# Minibinder design against a YdhG-like domain

A tryptophan on one of the target's strands lay among the tyrosines of the binding site, with lysine-bearing loops and the N-terminal segment around it. The target was a YdhG-like domain-containing protein from Bacteroidota, and the binder was a helical minibinder of 81 residues.

Target sequence: MAELKTKPENVDIKAFIDALPDEQRDDCNYLLKTMQKITGEKPEFWTGGMIGFGRYTYQGKTCSGEWFPLGFSPRKNYLSIYLLGYIDESDPLLTNLGKFKAGKGCLNIKRLSDIDKPVLEQIIKNNNKK

Starting binder: SKEDEEIYAYAMVLQILQDFVENGELSKKNKKKLRKYAKKLGIEYDEDDDDSLYDLFVGMVVIHLSPEFIKKYDEYVERNQ

Co-folded model of the target and the binder:
Amino acid sequence: MAELKTKPENVDIKAFIDALPDEQRDDCNYLLKTMQKITGEKPEFWTGGMIGFGRYTYQGKTCSGEWFPLGFSPRKNYLSIYLLGYIDESDPLLTNLGKFKAGKGCLNIKRLSDIDKPVLEQIIKNNNKK
Amino acid sequence: SKEDEEIYAYAMVLQILQDFVENGELSKKNKKKLRKYAKKLGIEYDEDDDDSLYDLFVGMVVIHLSPEFIKKYDEYVERNQ
Repeated sequence: MAELKTKPENVDIKAFIDALPDEQRDDCNYLLKTMQKITGEKPEFWTGGMIGFGRYTYQGKTCSGEWFPLGFSPRKNYLSIYLLGYIDESDPLLTNLGKFKAGKGCLNIKRLSDIDKPVLEQIIKNNNKK
Repeated sequence: SKEDEEIYAYAMVLQILQDFVENGELSKKNKKKLRKYAKKLGIEYDEDDDDSLYDLFVGMVVIHLSPEFIKKYDEYVERNQ
């Protein structure tokens, strides 16, 4: 059986965020605090500049490992928010969220000032119940 | 068919994830696979921004390597052996 060995890295998350441009740093600190509060999970750094909250084990016949069900990553020009499963763009919460792009399993937001934070928090809460 | 597409995506994400874990990044070859897959599905992304390919890759992981999907896939394989 091949073990994919996906797991968190030993990276200083505060240092990673502190190195971001001011606007992204503030938005990422908000996401860090908010996702930790909602999930009760300690943030963990994952390969590729991704900060995850919680873990799930995937175990199939040909693979095994861990991944995160909720997280975010600062990208060059936007923030990616990762959610477990498909994004349902018809969800009324998404129509009230503000300016975003839906990707596969993610919401891409330029700045948190472009979205309704209470609505985002509800989307995260709903994802956490999965 | 939709099942064929999801089986293809599952196999692709496993291969890319294994390479990603071993090398610490997405290779040019795997980025090219991800671009082809996005185009095939009509998924919008920034073709000039490697970050958007990372997002697609992570999205595939959270969808296709979720406990729910792996259970469904294993059941499919058992039915079709």

All structures and binding effects here were model predictions, and experiments might show something different. Each variant was made from the best design so far, called the parent sequence, and compared with it. Mutations always refer to the binder.

## The aromatic strands and flanking loops

L17->V + G24->A + L65->I came out level with the starting design in the prediction. On helix 1, V17 gave up leucine's packing against target L4 and T6, while loop position 24 still only grazed target T47. On helix 3, I65 kept target Y58 and added target Y56 and W67. Gains and losses may have cancelled, and the mutations were not kept.

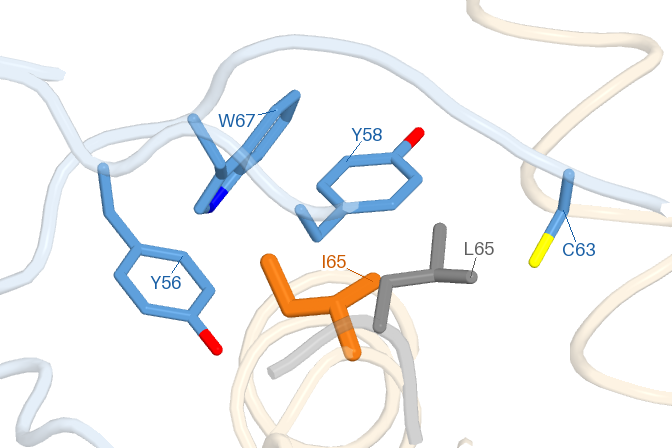
L65->I beside target Y56, Y58 and W67, with the old side chain gray, the new one orange and target residues blue. The close-ups each come from a single predicted structure, whose polar contacts are dashed; a bond that most other predictions lack is treated as absent in the text.

E44->R was predicted to be tolerated, without benefit, and was set aside. Reversing this binder loop charge removed a salt bridge to target K101, which suggested that the pairing contributed little.

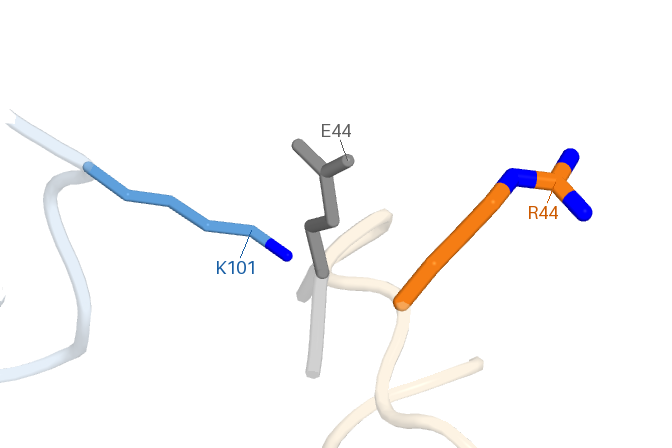
E44->R near target K101.

L14->F + G59->D came out far ahead in the prediction and became the parent sequence. The binder shifted, position 14 moved from target C63 to target L4, and binder Q18 gained hydrogen bonds to the backbone of target E3 and K5. Where glycine had offered almost no contact, D59 lay against target K104 and hydrogen-bonded to its backbone. Anchoring both regions plausibly helped, though neither mutation was tested alone.

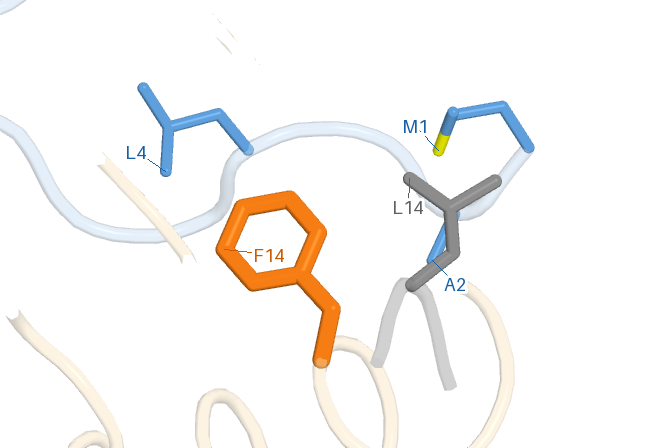
L14->F with target M1, A2 and L4, the old binder laid onto the new pose.

S52->Q was far inferior by the score and was not retained. Both side chains only brushed target Y78, so local contacts did not explain the drop. The binder did reposition, however, and its Q18 lost the bonds to target E3 and K5.

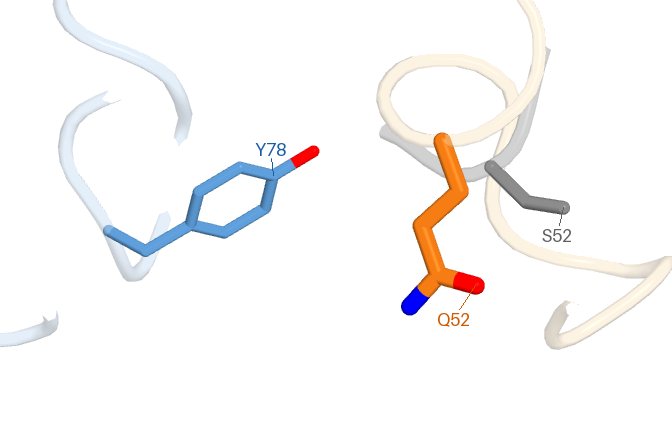
S52->Q next to target Y78.

M60->F left the prediction essentially unchanged, and the parent sequence stood. Neither methionine nor phenylalanine held a lasting target contact in this pose, and a new hydrogen bond from binder H64 to target Y58 brought no evident advantage.

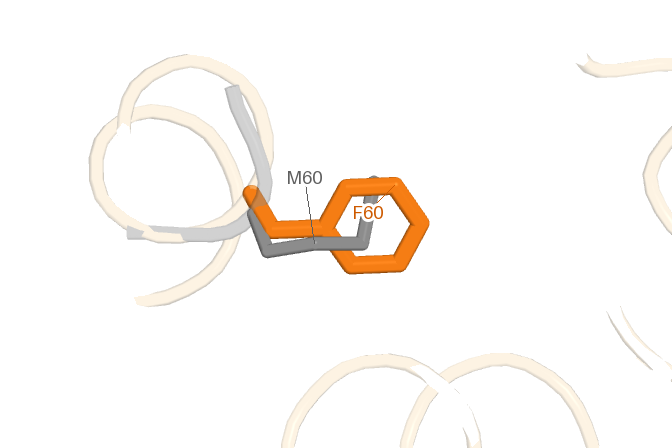
M60->F, with no target residue close enough to draw.

E22->Y + V77->T was less likely to bind, by the model, and was dropped. Position 22 stayed at the fringe of target K5 and T47, while T77 on helix 4 lost valine's packing against target T62. Either that loss or the bulky tyrosine could have been responsible.

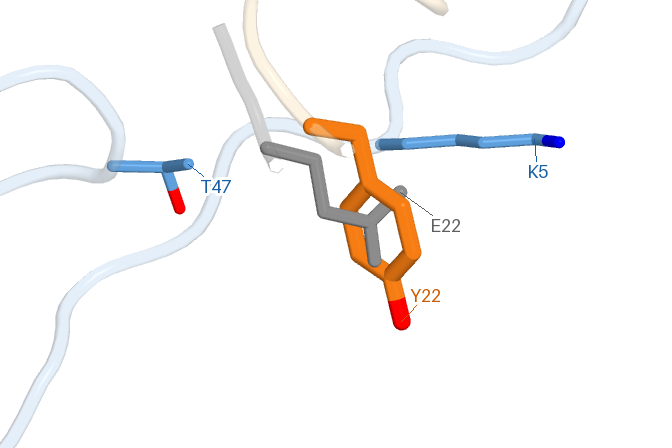
E22->Y near target K5 and T47.

## The central sheet and its borders

V58->M + E78->Q was predicted to be severely damaging and was discarded. Binder V58 had rested on target Y82, and binder E78 had formed a salt bridge with target K61. The variant could not be placed reliably, so crowding by the longer methionine and loss of the charge pair remained only possible explanations.

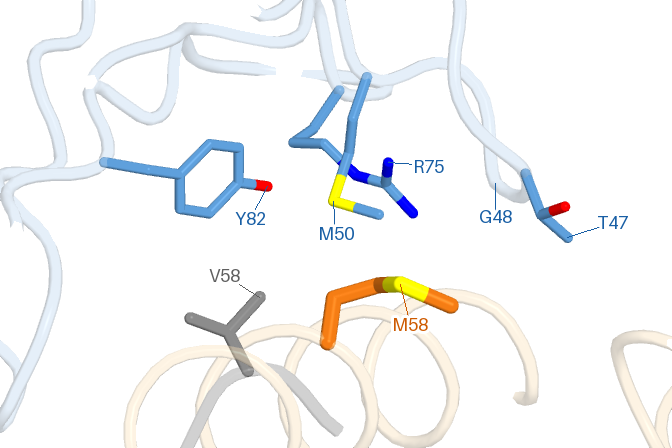
V58->M among target M50, R75 and Y82.

S52->Q + L65->S + V77->A was superior by the score, and all three mutations were carried forward. S65 gave up contact with target W67 but stayed against target Y56 and Y58, hydrogen-bonding to the former. A77 still reached target T62, and Q52 remained marginal. Binder D55 gained a hydrogen bond to target S80, and binder D59 one to the backbone of target G105. The smaller residues may have let helix 3 settle better. Since Q52 had fared badly alone, its effect was evidently outweighed or altered by its partners.

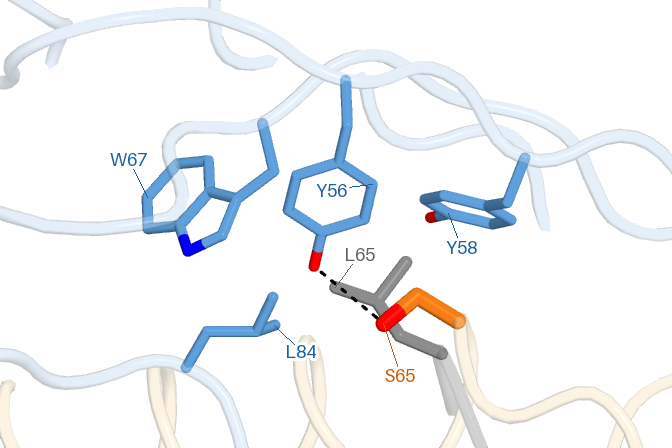
L65->S beside target Y56, Y58 and W67.

V61->E + D74->R fell far behind in the prediction and was rejected. E61 exchanged nonpolar packing on target L4 and W67 for a hydrogen bond to target Y56. R74 lost aspartate's bonds to the backbone of target K61 and T62, and the binder moved. A charge in a hydrophobic patch and an arginine near a lysine were both plausible liabilities.

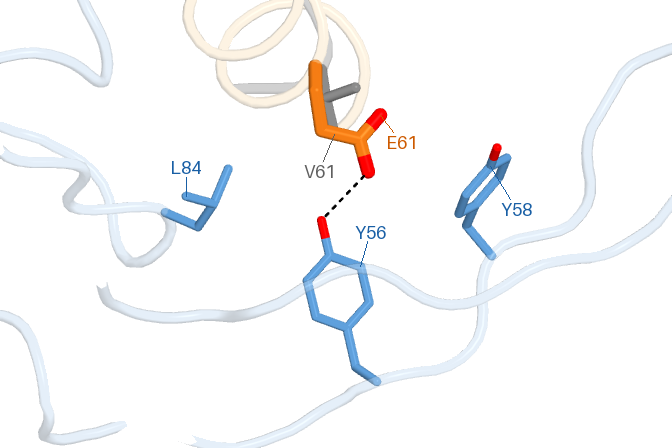
V61->E with target Y56, Y58 and L84, the old binder laid onto the new pose.

Y54->E + D55->E was predicted to diminish binding sharply and was not kept. Binder Y54 had lain against target G48 and R75, while binder D55 had hydrogen-bonded to target Y78, S80 and N108. No dependable arrangement emerged for the variant, perhaps because the ring was gone or because glutamate was too long for that polar cluster.

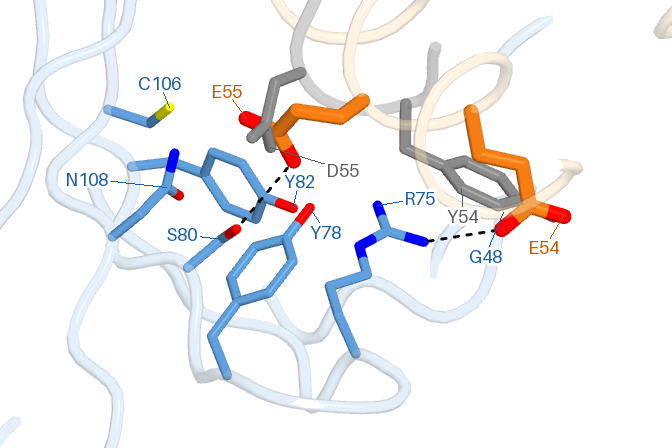
Y54->E + D55->E with target G48, R75, Y78, S80 and N108.

F14->L + S65->L, which restored two starting residues, was far inferior by the score and was abandoned. L14 scarcely reached target L4, where phenylalanine had covered target A2 and L4, and L65 lost the hydrogen bond to target Y56. The binder shifted and its Q18 released the target backbone, consistent with the ring or the serine helping to set the pose.

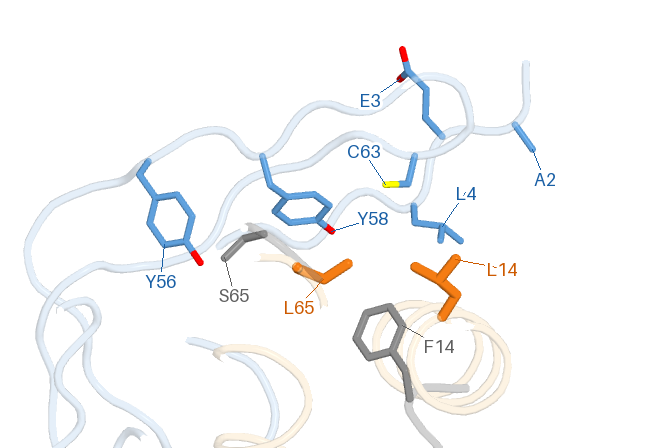
F14->L + S65->L with target A2, L4, Y56 and Y58.

## The target's N-terminal segment and the polar cluster

K2->E was neutral in the prediction and was not adopted. This position at the start of helix 1 made no persistent target contact with either charge.

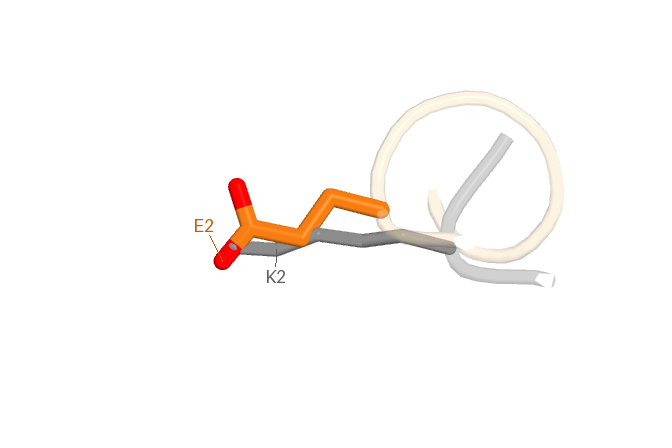
K2->E, with no target residue within drawing range.

F14->D + D51->S was much less likely to bind, by the model, and the parent sequence stayed. In a shifted pose, D14 bonded to target T62 instead of covering target A2 and L4, a nonpolar surface probably unsuited to a carboxylate. S51 hydrogen-bonded to target R75, replacing aspartate's bonds to target K76 and Y78, which may also have been costly.

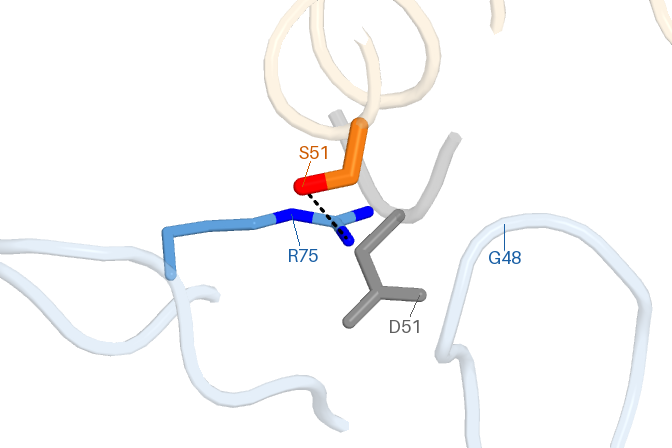
D51->S with target G48 and R75, the old binder laid onto the new pose.

D55->N + L56->H + S65->L came out far behind in the prediction and was discarded. The model found no trustworthy placement for it. Binder L56 had made no stable contact, whereas binder D55 had bonded to target Y78, S80 and N108, and binder S65 to target Y56. Disturbing those bonds was a likely cause, although the histidine could not be excluded.

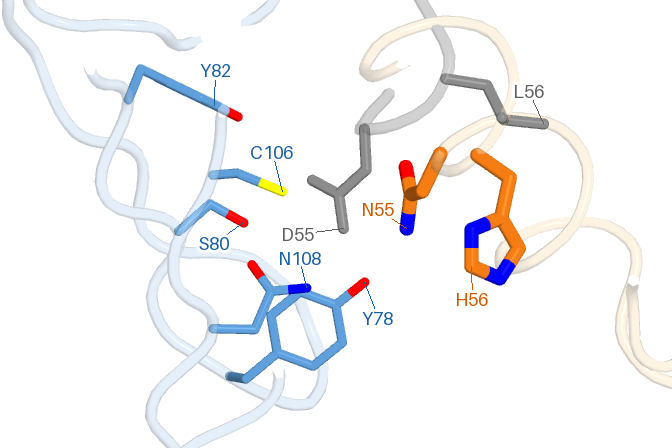
D55->N + L56->H with target Y78, S80 and N108, the variant laid onto the earlier design's pose.

E22->V was predicted to boost binding and entered the parent sequence. Glutamate had only skimmed target K5 and T6, and valine only skimmed target T47, so direct contacts did not explain the gain. Subtle repacking may have contributed, as binder D55 gained packing on target Y78 and binder V58 on target C106, while binder S65 eased off target Y56.

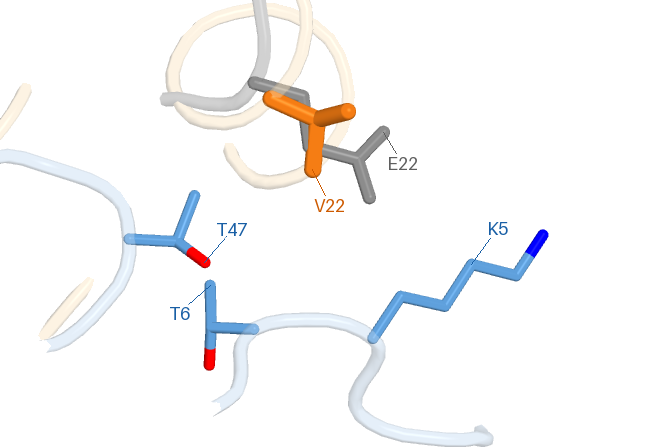
E22->V near target K5, T6 and T47.

Q18->E was predicted to be highly damaging and was rejected. E18 retained packing on target L4 and K5 and the bond to the latter's backbone, but lost the backbone bond to target E3. Glutamine's amide can donate a hydrogen bond to a carbonyl and glutamate's carboxylate cannot, which probably loosened this segment. Binder F14 and V61 also lost contacts there.

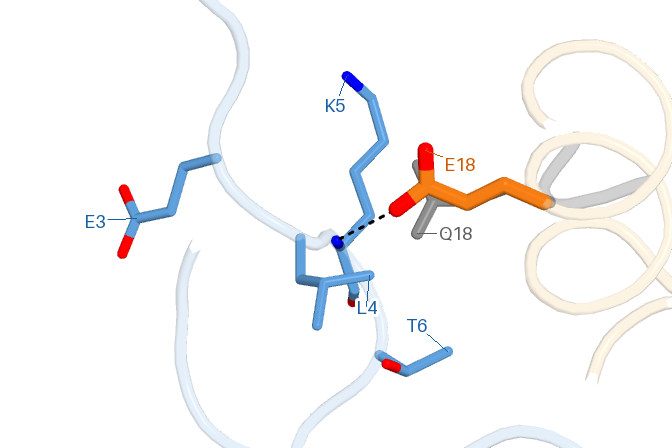
Q18->E alongside target E3, L4, K5 and T6.

## Helix 4 and the target's K61 loop

By the score, H64->T + D74->M + A77->G was far inferior, and it was dropped. M74 still lay against target G60 and K61 but made none of aspartate's hydrogen bonds. G77 lost target T62 and may have weakened the helix, while position 64 stayed peripheral. A looser hold on this loop was the likeliest explanation.

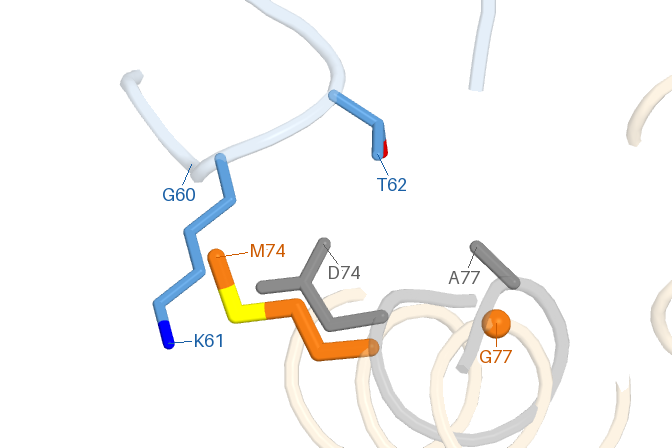
D74->M + A77->G beside target G60, K61 and T62.

A11->Q + E78->L was predicted to diminish binding greatly and was not retained. Position 11 had little target contact before and none that lasted afterward. L78 removed the salt bridge to target K61, the more obvious loss, although the pair did not isolate it.

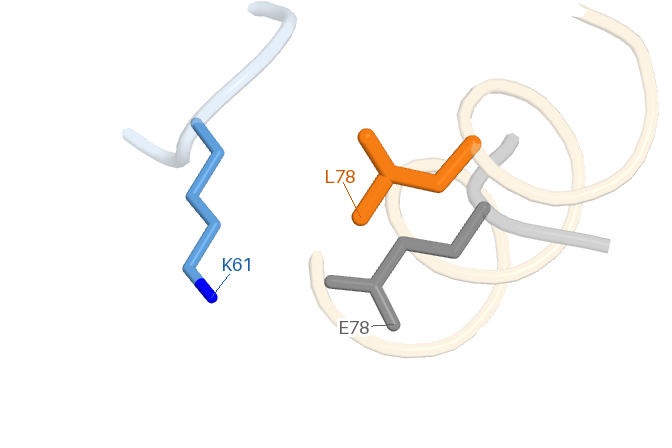
E78->L near target K61.

F14->Y + D74->E + E78->D came out behind in the prediction, leaving the parent sequence in place. Y14 kept target A2 and L4 but lost target E3. E74 kept the backbone bond to target K61 but lost those to target T62, and D78 preserved the salt bridge. Even these conservative mutations appeared to disturb the fit.

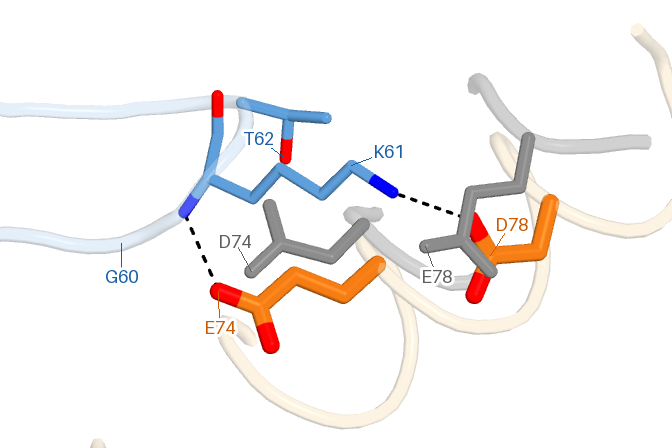
D74->E + E78->D with target G60, K61 and T62.

## The whole interface

The best design carried L14->F + E22->V + S52->Q + G59->D + L65->S + V77->A. It came out far ahead of the start in the prediction, with a confidently modelled interface.

Final binder: SKEDEEIYAYAMVFQILQDFVVNGELSKKNKKKLRKYAKKLGIEYDEDDDDQLYDLFVDMVVIHSSPEFIKKYDEYAERNQ

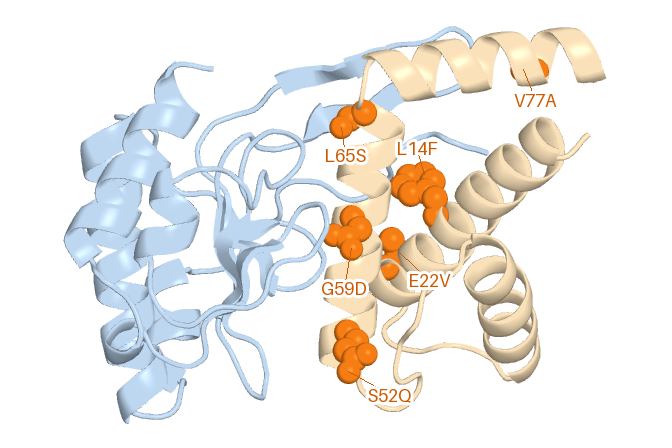
The final complex, with the target pale blue, the binder pale orange and side chains that differ from the start as orange spheres.

On helix 1, the predictions favored phenylalanine at 14 to cover target A2 through L4, and glutamine at 18 to bond with that segment's backbone. The glutamine's importance was supported by a single mutation, whereas most other preferences were inferred from combined mutations and contacts.

On helix 3, they favored aspartates at 51, 55 and 59, facing the target's K76 loop, polar cluster and K104 backbone respectively. Tyrosine at 54 covered target G48 and R75, binder F57, V58 and V61 gave target W67 a nonpolar partner, and a small serine at 65 sat against target Y58. On helix 4, they favored aspartate at 74 and an acid at 78 to hold the target's K61 loop.

Variants that put charge at binder positions 14, 18, 54 or 61, lengthened 58, replaced the aspartate at 55 or 74, or removed the acid at 78 were all disfavored. Mutations at binder positions 2, 44 and 60 made little predicted difference.